**User:** The target is the glycosyl hydrolase family 32 C-terminal domain-containing protein from Bacillaceae.

Target sequence: MTMDAGSEEIENSLGQYELELDFKSTDADTFGLELFESETEGLVLEFDRKAQTVCLNREKFAAAFGGEFGFVRSSSLKIDDTVKVQVFADRSIAEIFINDGEVVFTARVFPKEESNGIKLFSDGKISFSYKKHELNQGISM

Starting binder: RRREDMLLAARLFIAAISQLSLPEQRKLAEEYGEPEFLEPYSADVEEDAARYVNTHARFVAIIRAELRRRQ

Backbone model:
Amino acid sequence: MTMDAGSEEIENSLGQYELELDFKSTDADTFGLELFESETEGLVLEFDRKAQTVCLNREKFAAAFGGEFGFVRSSSLKIDDTVKVQVFADRSIAEIFINDGEVVFTARVFPKEESNGIKLFSDGKISFSYKKHELNQGISM
Amino acid sequence: RRREDMLLAARLFIAAISQLSLPEQRKLAEEYGEPEFLEPYSADVEEDAARYVNTHARFVAIIRAELRRRQ
Repeated sequence: MTMDAGSEEIENSLGQYELELDFKSTDADTFGLELFESETEGLVLEFDRKAQTVCLNREKFAAAFGGEFGFVRSSSLKIDDTVKVQVFADRSIAEIFINDGEVVFTARVFPKEESNGIKLFSDGKISFSYKKHELNQGISM
Repeated sequence: RRREDMLLAARLFIAAISQLSLPEQRKLAEEYGEPEFLEPYSADVEEDAARYVNTHARFVAIIRAELRRRQ
């Protein structure tokens, strides 16, 4: 699949899921995804090819807690032809593995009910593929 | 392998926390708001992988204790 510069909602999810997403960025310097997305909210995962960084930003959540610790997490990341993202998500949490764990984020957010979108964004043309799996809830170990 | 341990920890945590209502999940987050989520982790760094696994296991234990209290 491909997209031009801009944004595109690719999925919606109201429950638990796993998402596997591969980016190939041919004309983009800045690209990524938003989880728990709506017009007013979104958990932003942004890759910056020029800076060689990845950032996770939960600033857009009105009910976010822990503001004294900041809302943005970042790490250096070598960005080449492909970036792999694996997401394990529930209603209030996302566990995000980048390039098989090179960088791993845990984010705790409390989105509004309507904030259920998964949106990609880019400042240039990108190619991508994804696979999403719904998860069963309530399995106890 | 460290990556596999972290993936298991993430899955167990999500399975546990999903058994709480959203208000309960929020109360847990506010009560145990954790600076451990301030910096990202790397599976390629032994201390990071251990901290990730241990933190997630601690929260799973807290959640399971809360669920048992309701019984």

**Assistant:** All structures and binding changes described here are computed predictions, with no measurement to confirm them.

**User:** What does R3H+P40Y do to the binder?

**Assistant:** R3 in helix 1 touches target D100, and loop residue P40 rests on target S75 and F105. The trial scores level with the start, which remains the current lead. H3 adds target F97 and Y40 adds target V103, apparently without net benefit.

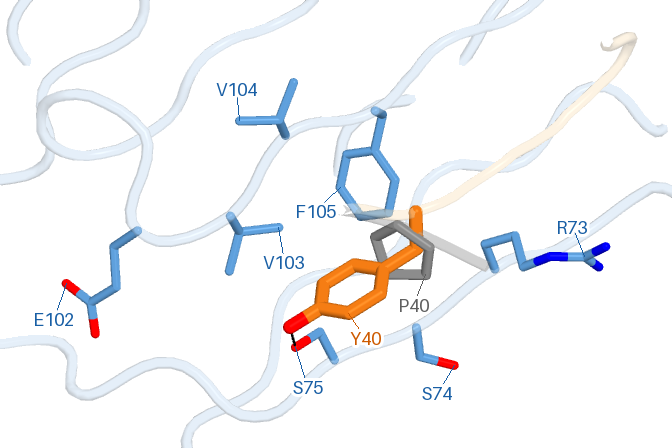
P40Y beside target S75, V103 and F105, with the old side chain gray, the new one orange and target residues blue. These views use one predicted model apiece and draw its polar contacts as dashes; only those that persist from model to model count as bonds in the text.

**User:** And Q19G+L20F?

**Assistant:** Q19, ending helix 1, has no steady target contact, while the L20 backbone hydrogen-bonds to target R91. This pair comes out behind in the prediction. F20 keeps that bond, so the cause is unclear; glycine may loosen the helix end.

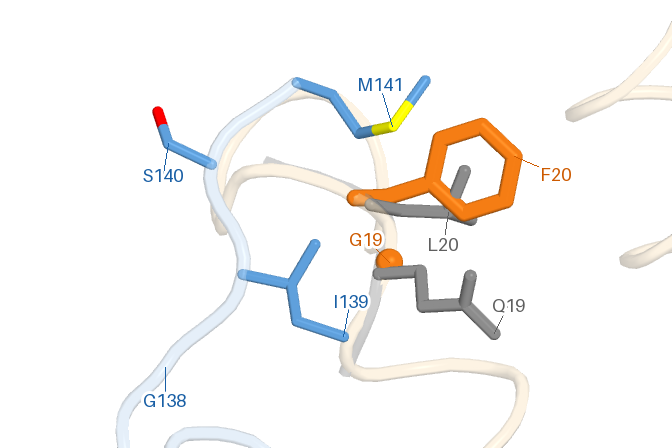
Q19G+L20F near target I139, S140 and M141.

**User:** How about L7I+G33P?

**Assistant:** L7 in helix 1 lies against target F88 and F97; loop residue G33 has no lasting partner. The variant scores above the start and becomes the current lead. I7 keeps both aromatic neighbors, and P33 reaches target F69. Proline may stiffen the loop while covering that ring, though neither mutation is tested alone.

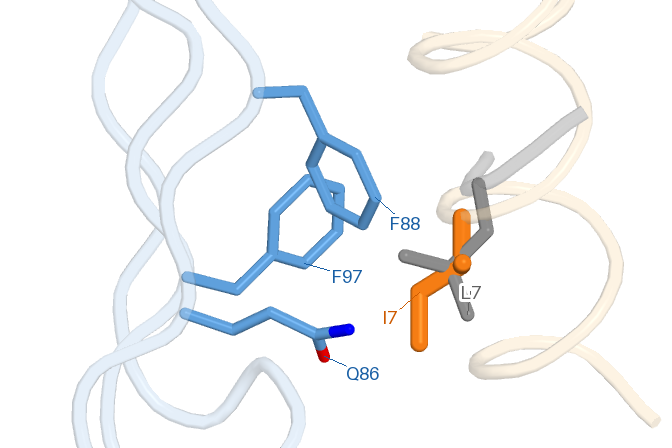
L7I with target Q86, F88 and F97.

**User:** What happens with F13V+S42A?

**Assistant:** F13 in helix 1 leans on target I93, and loop residue S42 hydrogen-bonds to the target's E102 backbone. The result scores below the current lead. V13 only grazes target I93 and E95, and A42 lacks the bonding hydroxyl. Either loss could be responsible.

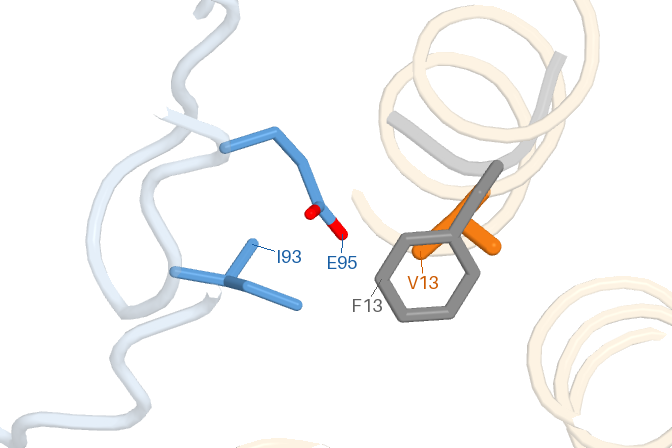
F13V beside target I93 and E95.

**User:** What about Y32H+L38Y?

**Assistant:** Both loop residues make backbone hydrogen bonds, Y32 to target R108 and L38 to target R73; L38 also touches target F69. The prediction is essentially unchanged, so the current lead stays. Those contacts persist, and Y38 adds target F65 and a hydrogen bond to target R108, with no evident payoff.

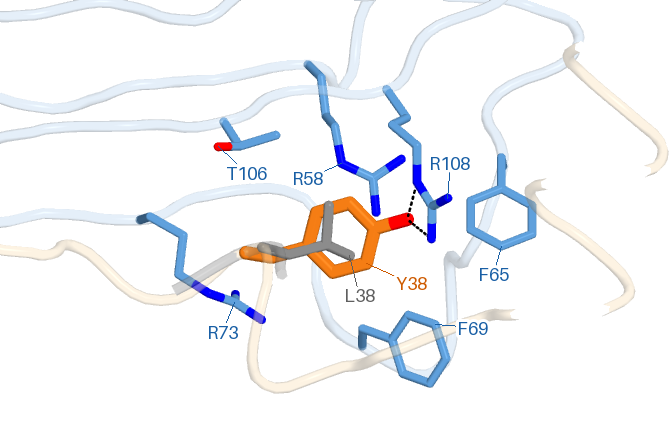
L38Y among target F65, F69, R73 and R108.

**User:** And R3K+A15G?

**Assistant:** In helix 1, R3 touches target D100 and bonds to its backbone, while A15 skims target Q16. This trial ties and is set aside. K3 keeps the contact without the bond, and G15 stays marginal, suggesting neither position contributes much.

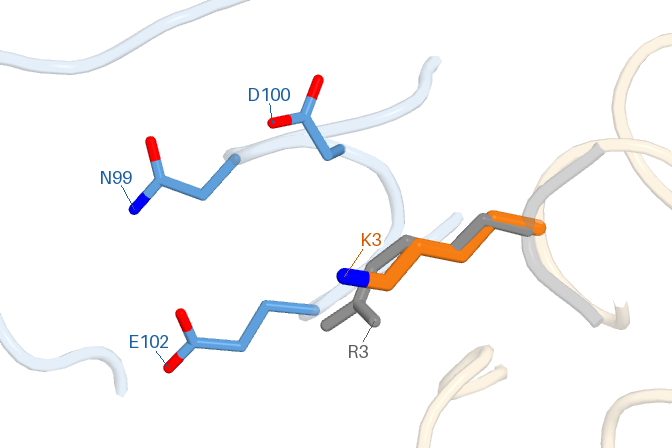
R3K near target N99, D100 and E102.

**User:** How does A10E+I14L+R26S fare?

**Assistant:** In helix 1, A10 nestles against target F88, E95 and F97, and I14 against target Q16, F88, A89 and E95. R26 in helix 2 meets target F110. The variant comes out far behind in the prediction. E10 puts a negative charge beside target E95, L14 loses target A89 and E95, and S26 keeps its partner. Charge repulsion is a plausible cause, perhaps compounded by poorer packing.

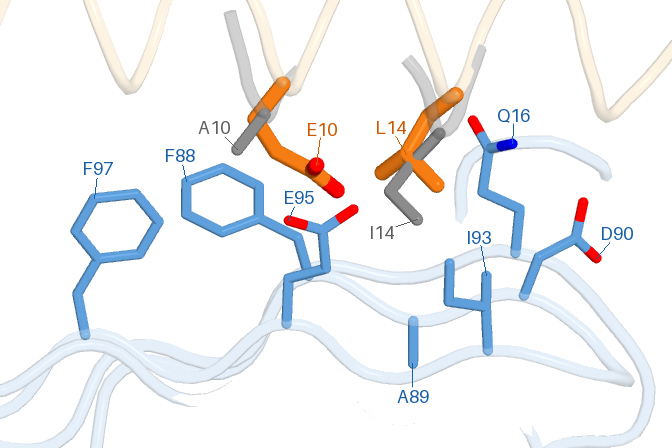
A10E+I14L with target Q16, F88, E95 and F97.

**User:** What does A10Y+I14F+H56D do?

**Assistant:** A10 and I14 cover that same patch, and H56 in helix 3 hydrogen-bonds to target E95. This combination scores far below the current lead. No reliable bound arrangement emerges, so its contacts are unknown. The rings may overcrowd the patch, and aspartate may repel target E95.

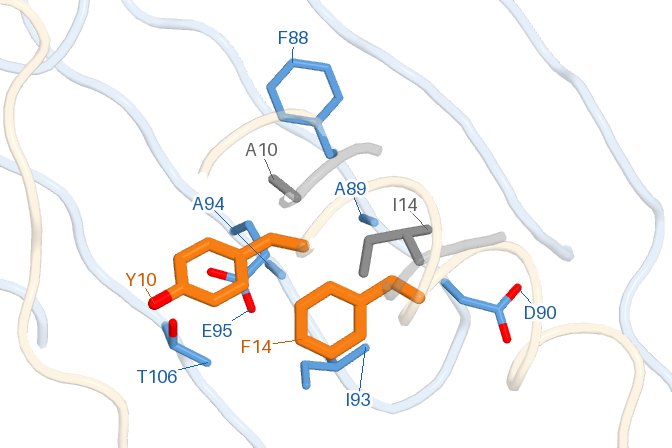
A10Y+I14F laid onto the earlier design's pose, near target F88, I93 and E95.

**User:** And E34D+F37L+L38D?

**Assistant:** Along the loop, E34 brushes target R108, F37 lies on target T106 and R108, and L38 contacts target F69 and R73. The trio comes out ahead in the prediction and becomes the current lead. D38 trades the old contacts for salt bridges to target R58 and R108, the D34 backbone bonds to target R108, and L37 keeps both neighbors. An acid probably suits these clustered arginines, although the credit cannot be divided.

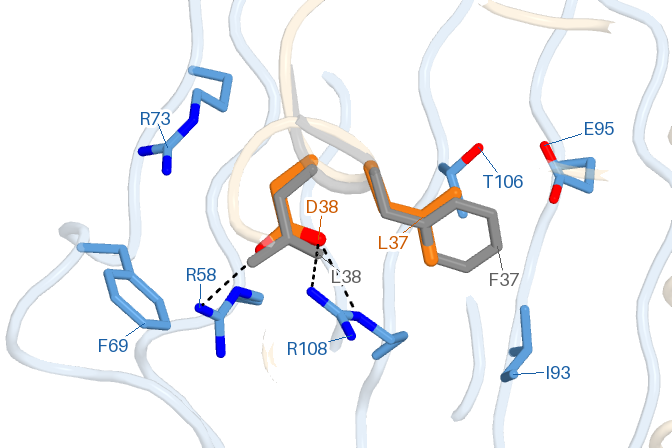
F37L+L38D among target R58, R73, T106 and R108.

**User:** What about M6F+R26Q?

**Assistant:** M6 in helix 1 sits on target F97 and V104; R26 touches target F110 and bonds to the target's A63 backbone. The pair scores about even and is not kept. F6 covers the same residues, and Q26 loses only the hydrogen bond, which therefore seems dispensable.

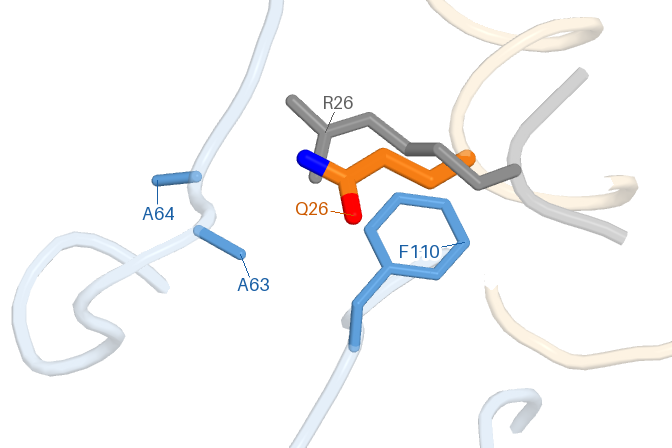
R26Q beside target A63, A64 and F110.

**User:** How does L37V+E39G compare?

**Assistant:** L37 rests on target T106 and R108, and nearby E39 forms a salt bridge with target R73. The prediction shows no real difference, and the current lead stands. V37 keeps its partners and adds a backbone bond to target T106. G39 loses the bridge, but binder D38 switches from target R58 to R73, possibly compensating.

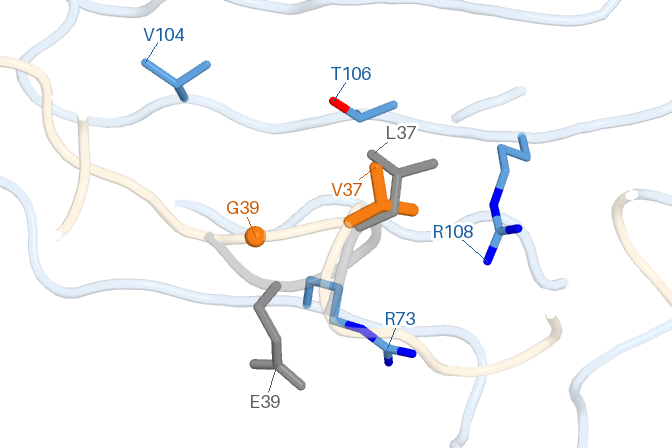
L37V+E39G with target R73, V104, T106 and R108.

**User:** And I14V+Y41L?

**Assistant:** I14 contacts target F88, A89, I93 and E95, while loop residue Y41 pairs backbone to backbone with target V104. The variant scores level and is not adopted. V14 keeps target F88 and A89, exchanging the others for Q16 and D90. L41 preserves the pairing, which apparently needs no aromatic ring.

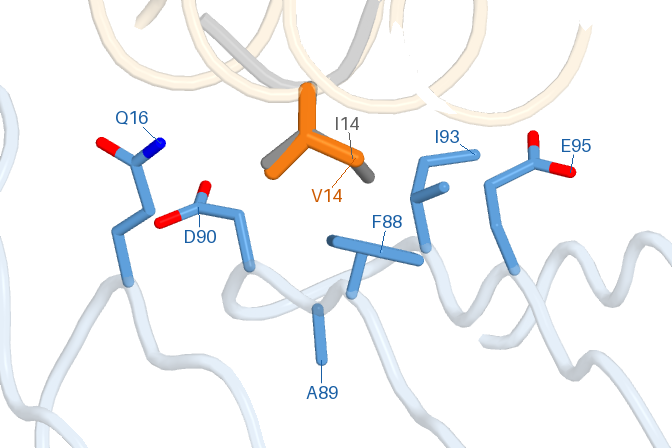
I14V among target Q16, F88, A89 and D90.

**User:** What happens with R26L+F59Y?

**Assistant:** R26 contacts target A63 and F110, and F59 in helix 3 only just reaches target R108. This pair scores above the current lead and replaces it. L26 stays on target F110 but gives up the bond to target A63, while Y59 hydrogen-bonds to target R108. The added hydroxyl may help, as may a nonpolar side chain beside the target's ring.

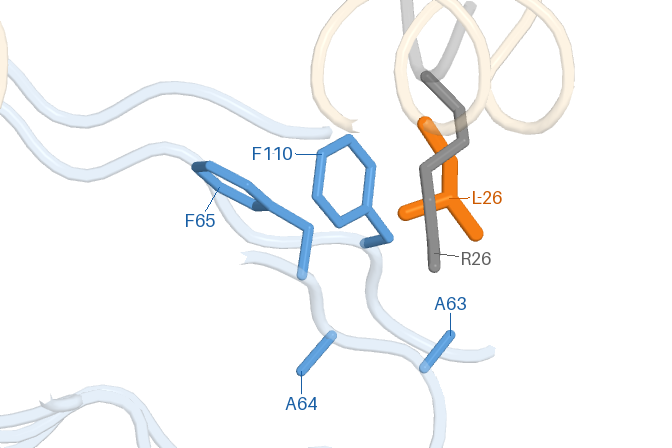
R26L near target A63, A64, F65 and F110.

**User:** How about Q19M+A29G?

**Assistant:** Q19 now grazes target M141, and A29 in helix 2 touches target F65. The outcome is a tie, leaving the current lead in place. M19 has no steady partner and G29 nearly loses its own, but binder L26 gains target A64 and F65, perhaps offsetting that.

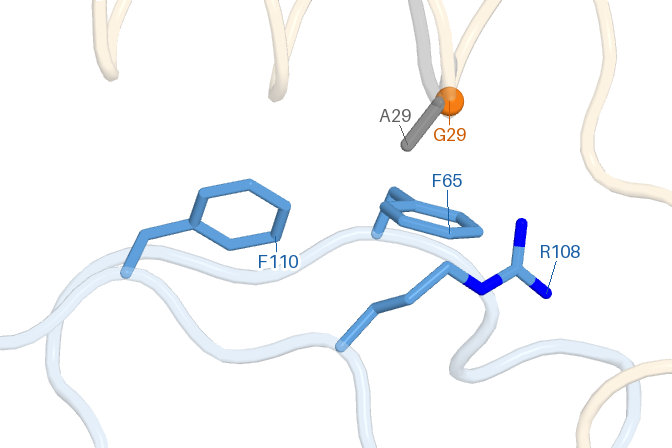
A29G beside target F65, R108 and F110.

**User:** What does I14L+E39Y+A43F do?

**Assistant:** I14 meets target Q16, F88, A89, I93 and E95, E39 pairs with target R73, and loop residue A43 lies on target G101. In the prediction, the variant comes out behind. L14 loses target Q16 and E95, and Y39 forfeits the salt bridge, although F43 adds target F97 and V104. Since the bridge was lost harmlessly with L37V+E39G, leucine's shape or the added bulk may matter more.

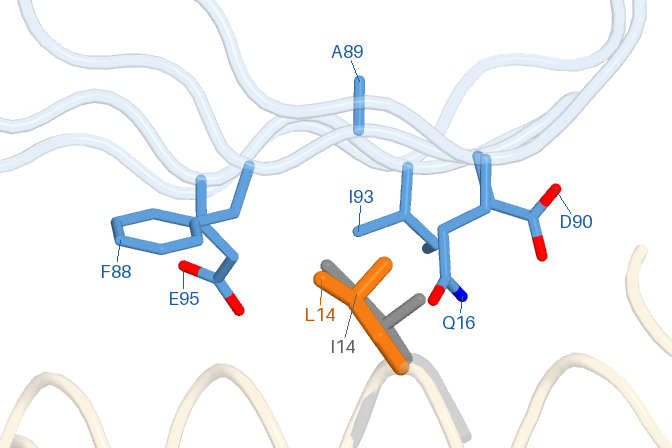
I14L with target Q16, F88, A89, I93 and E95.

**User:** And Q19E+L20V?

**Assistant:** Q19 lightly touches target M141, and the L20 backbone bonds to target R91. The pair scores below the current lead. E19 has no stable contact and V20 retains the bond, so the contacts do not explain the drop.

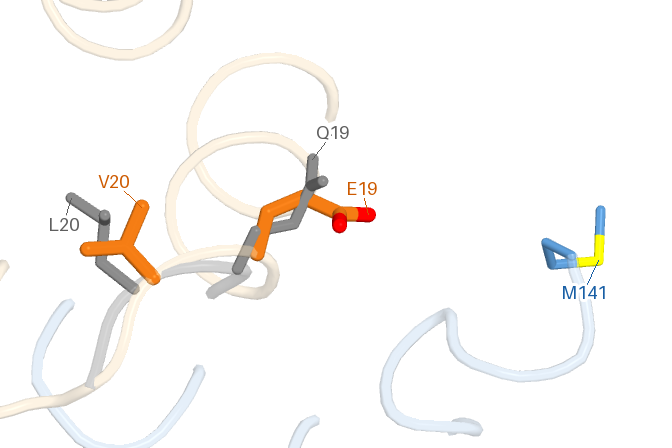
Q19E+L20V near target M141.

**User:** How does P33Q+P40Y fare?

**Assistant:** P33 rests on target F69 and bonds through its backbone to target R108; P40 touches target R73 and F105. This trial comes out far behind in the prediction. Q33 loses both interactions and meets target F65 instead, while Y40 adds target S75. Because P40Y was tolerated alongside R3H, losing P33 is the likelier cause.

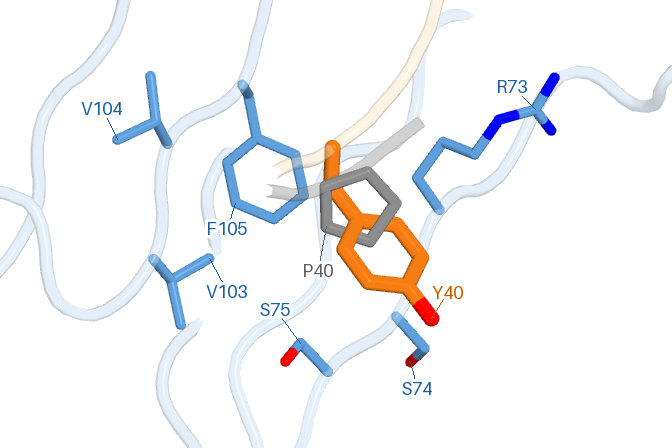
P40Y beside target R73, S75 and F105.

**User:** Which design is best overall?

**Assistant:** The one carrying L7I+R26L+G33P+E34D+F37L+L38D+F59Y scores far above the start, with a confidently predicted interface.

Its sequence: RRREDMILAARLFIAAISQLSLPEQLKLAEEYPDPELDEPYSADVEEDAARYVNTHARYVAIIRAELRRRQ

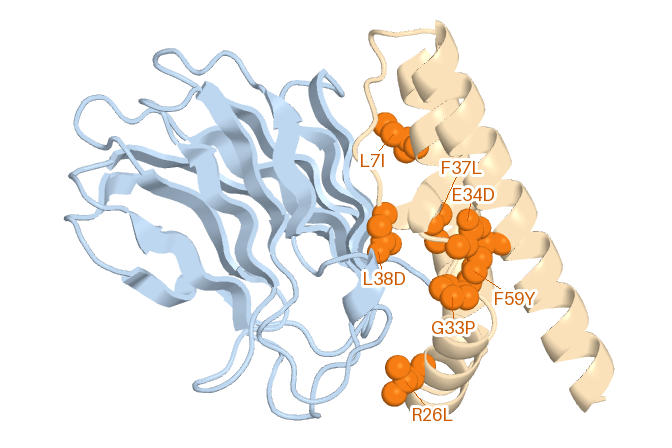
The whole final complex, with the target pale blue, the binder pale orange and side chains that differ from the start as orange spheres.

**User:** What does this target want from a binder?

**Assistant:** The predictions favor a nonpolar helix 1 face over target F88, I93 and F97: isoleucine at binder position 7, small alanine at 10, phenylalanine at 13, and beta-branched isoleucine or valine at 14. In helix 2, L26 covers target F110. From helix 3, Y52 and H56 hydrogen-bond to target E95, and Y59 to target R108.

In the binder's long loop, they favor proline at 33 against target F69 and aspartate at 38 between target R58 and R108. Binder positions 41 and 43 pair through their backbones with target V104 and G101, while S42 offers a hydroxyl to the target's E102 backbone.

They disfavor acids near target E95, bulky rings at binder positions 10 and 14, leucine at 14, and replacing binder L20 or P33. Every trial combines mutations, so each single-position preference remains an inference.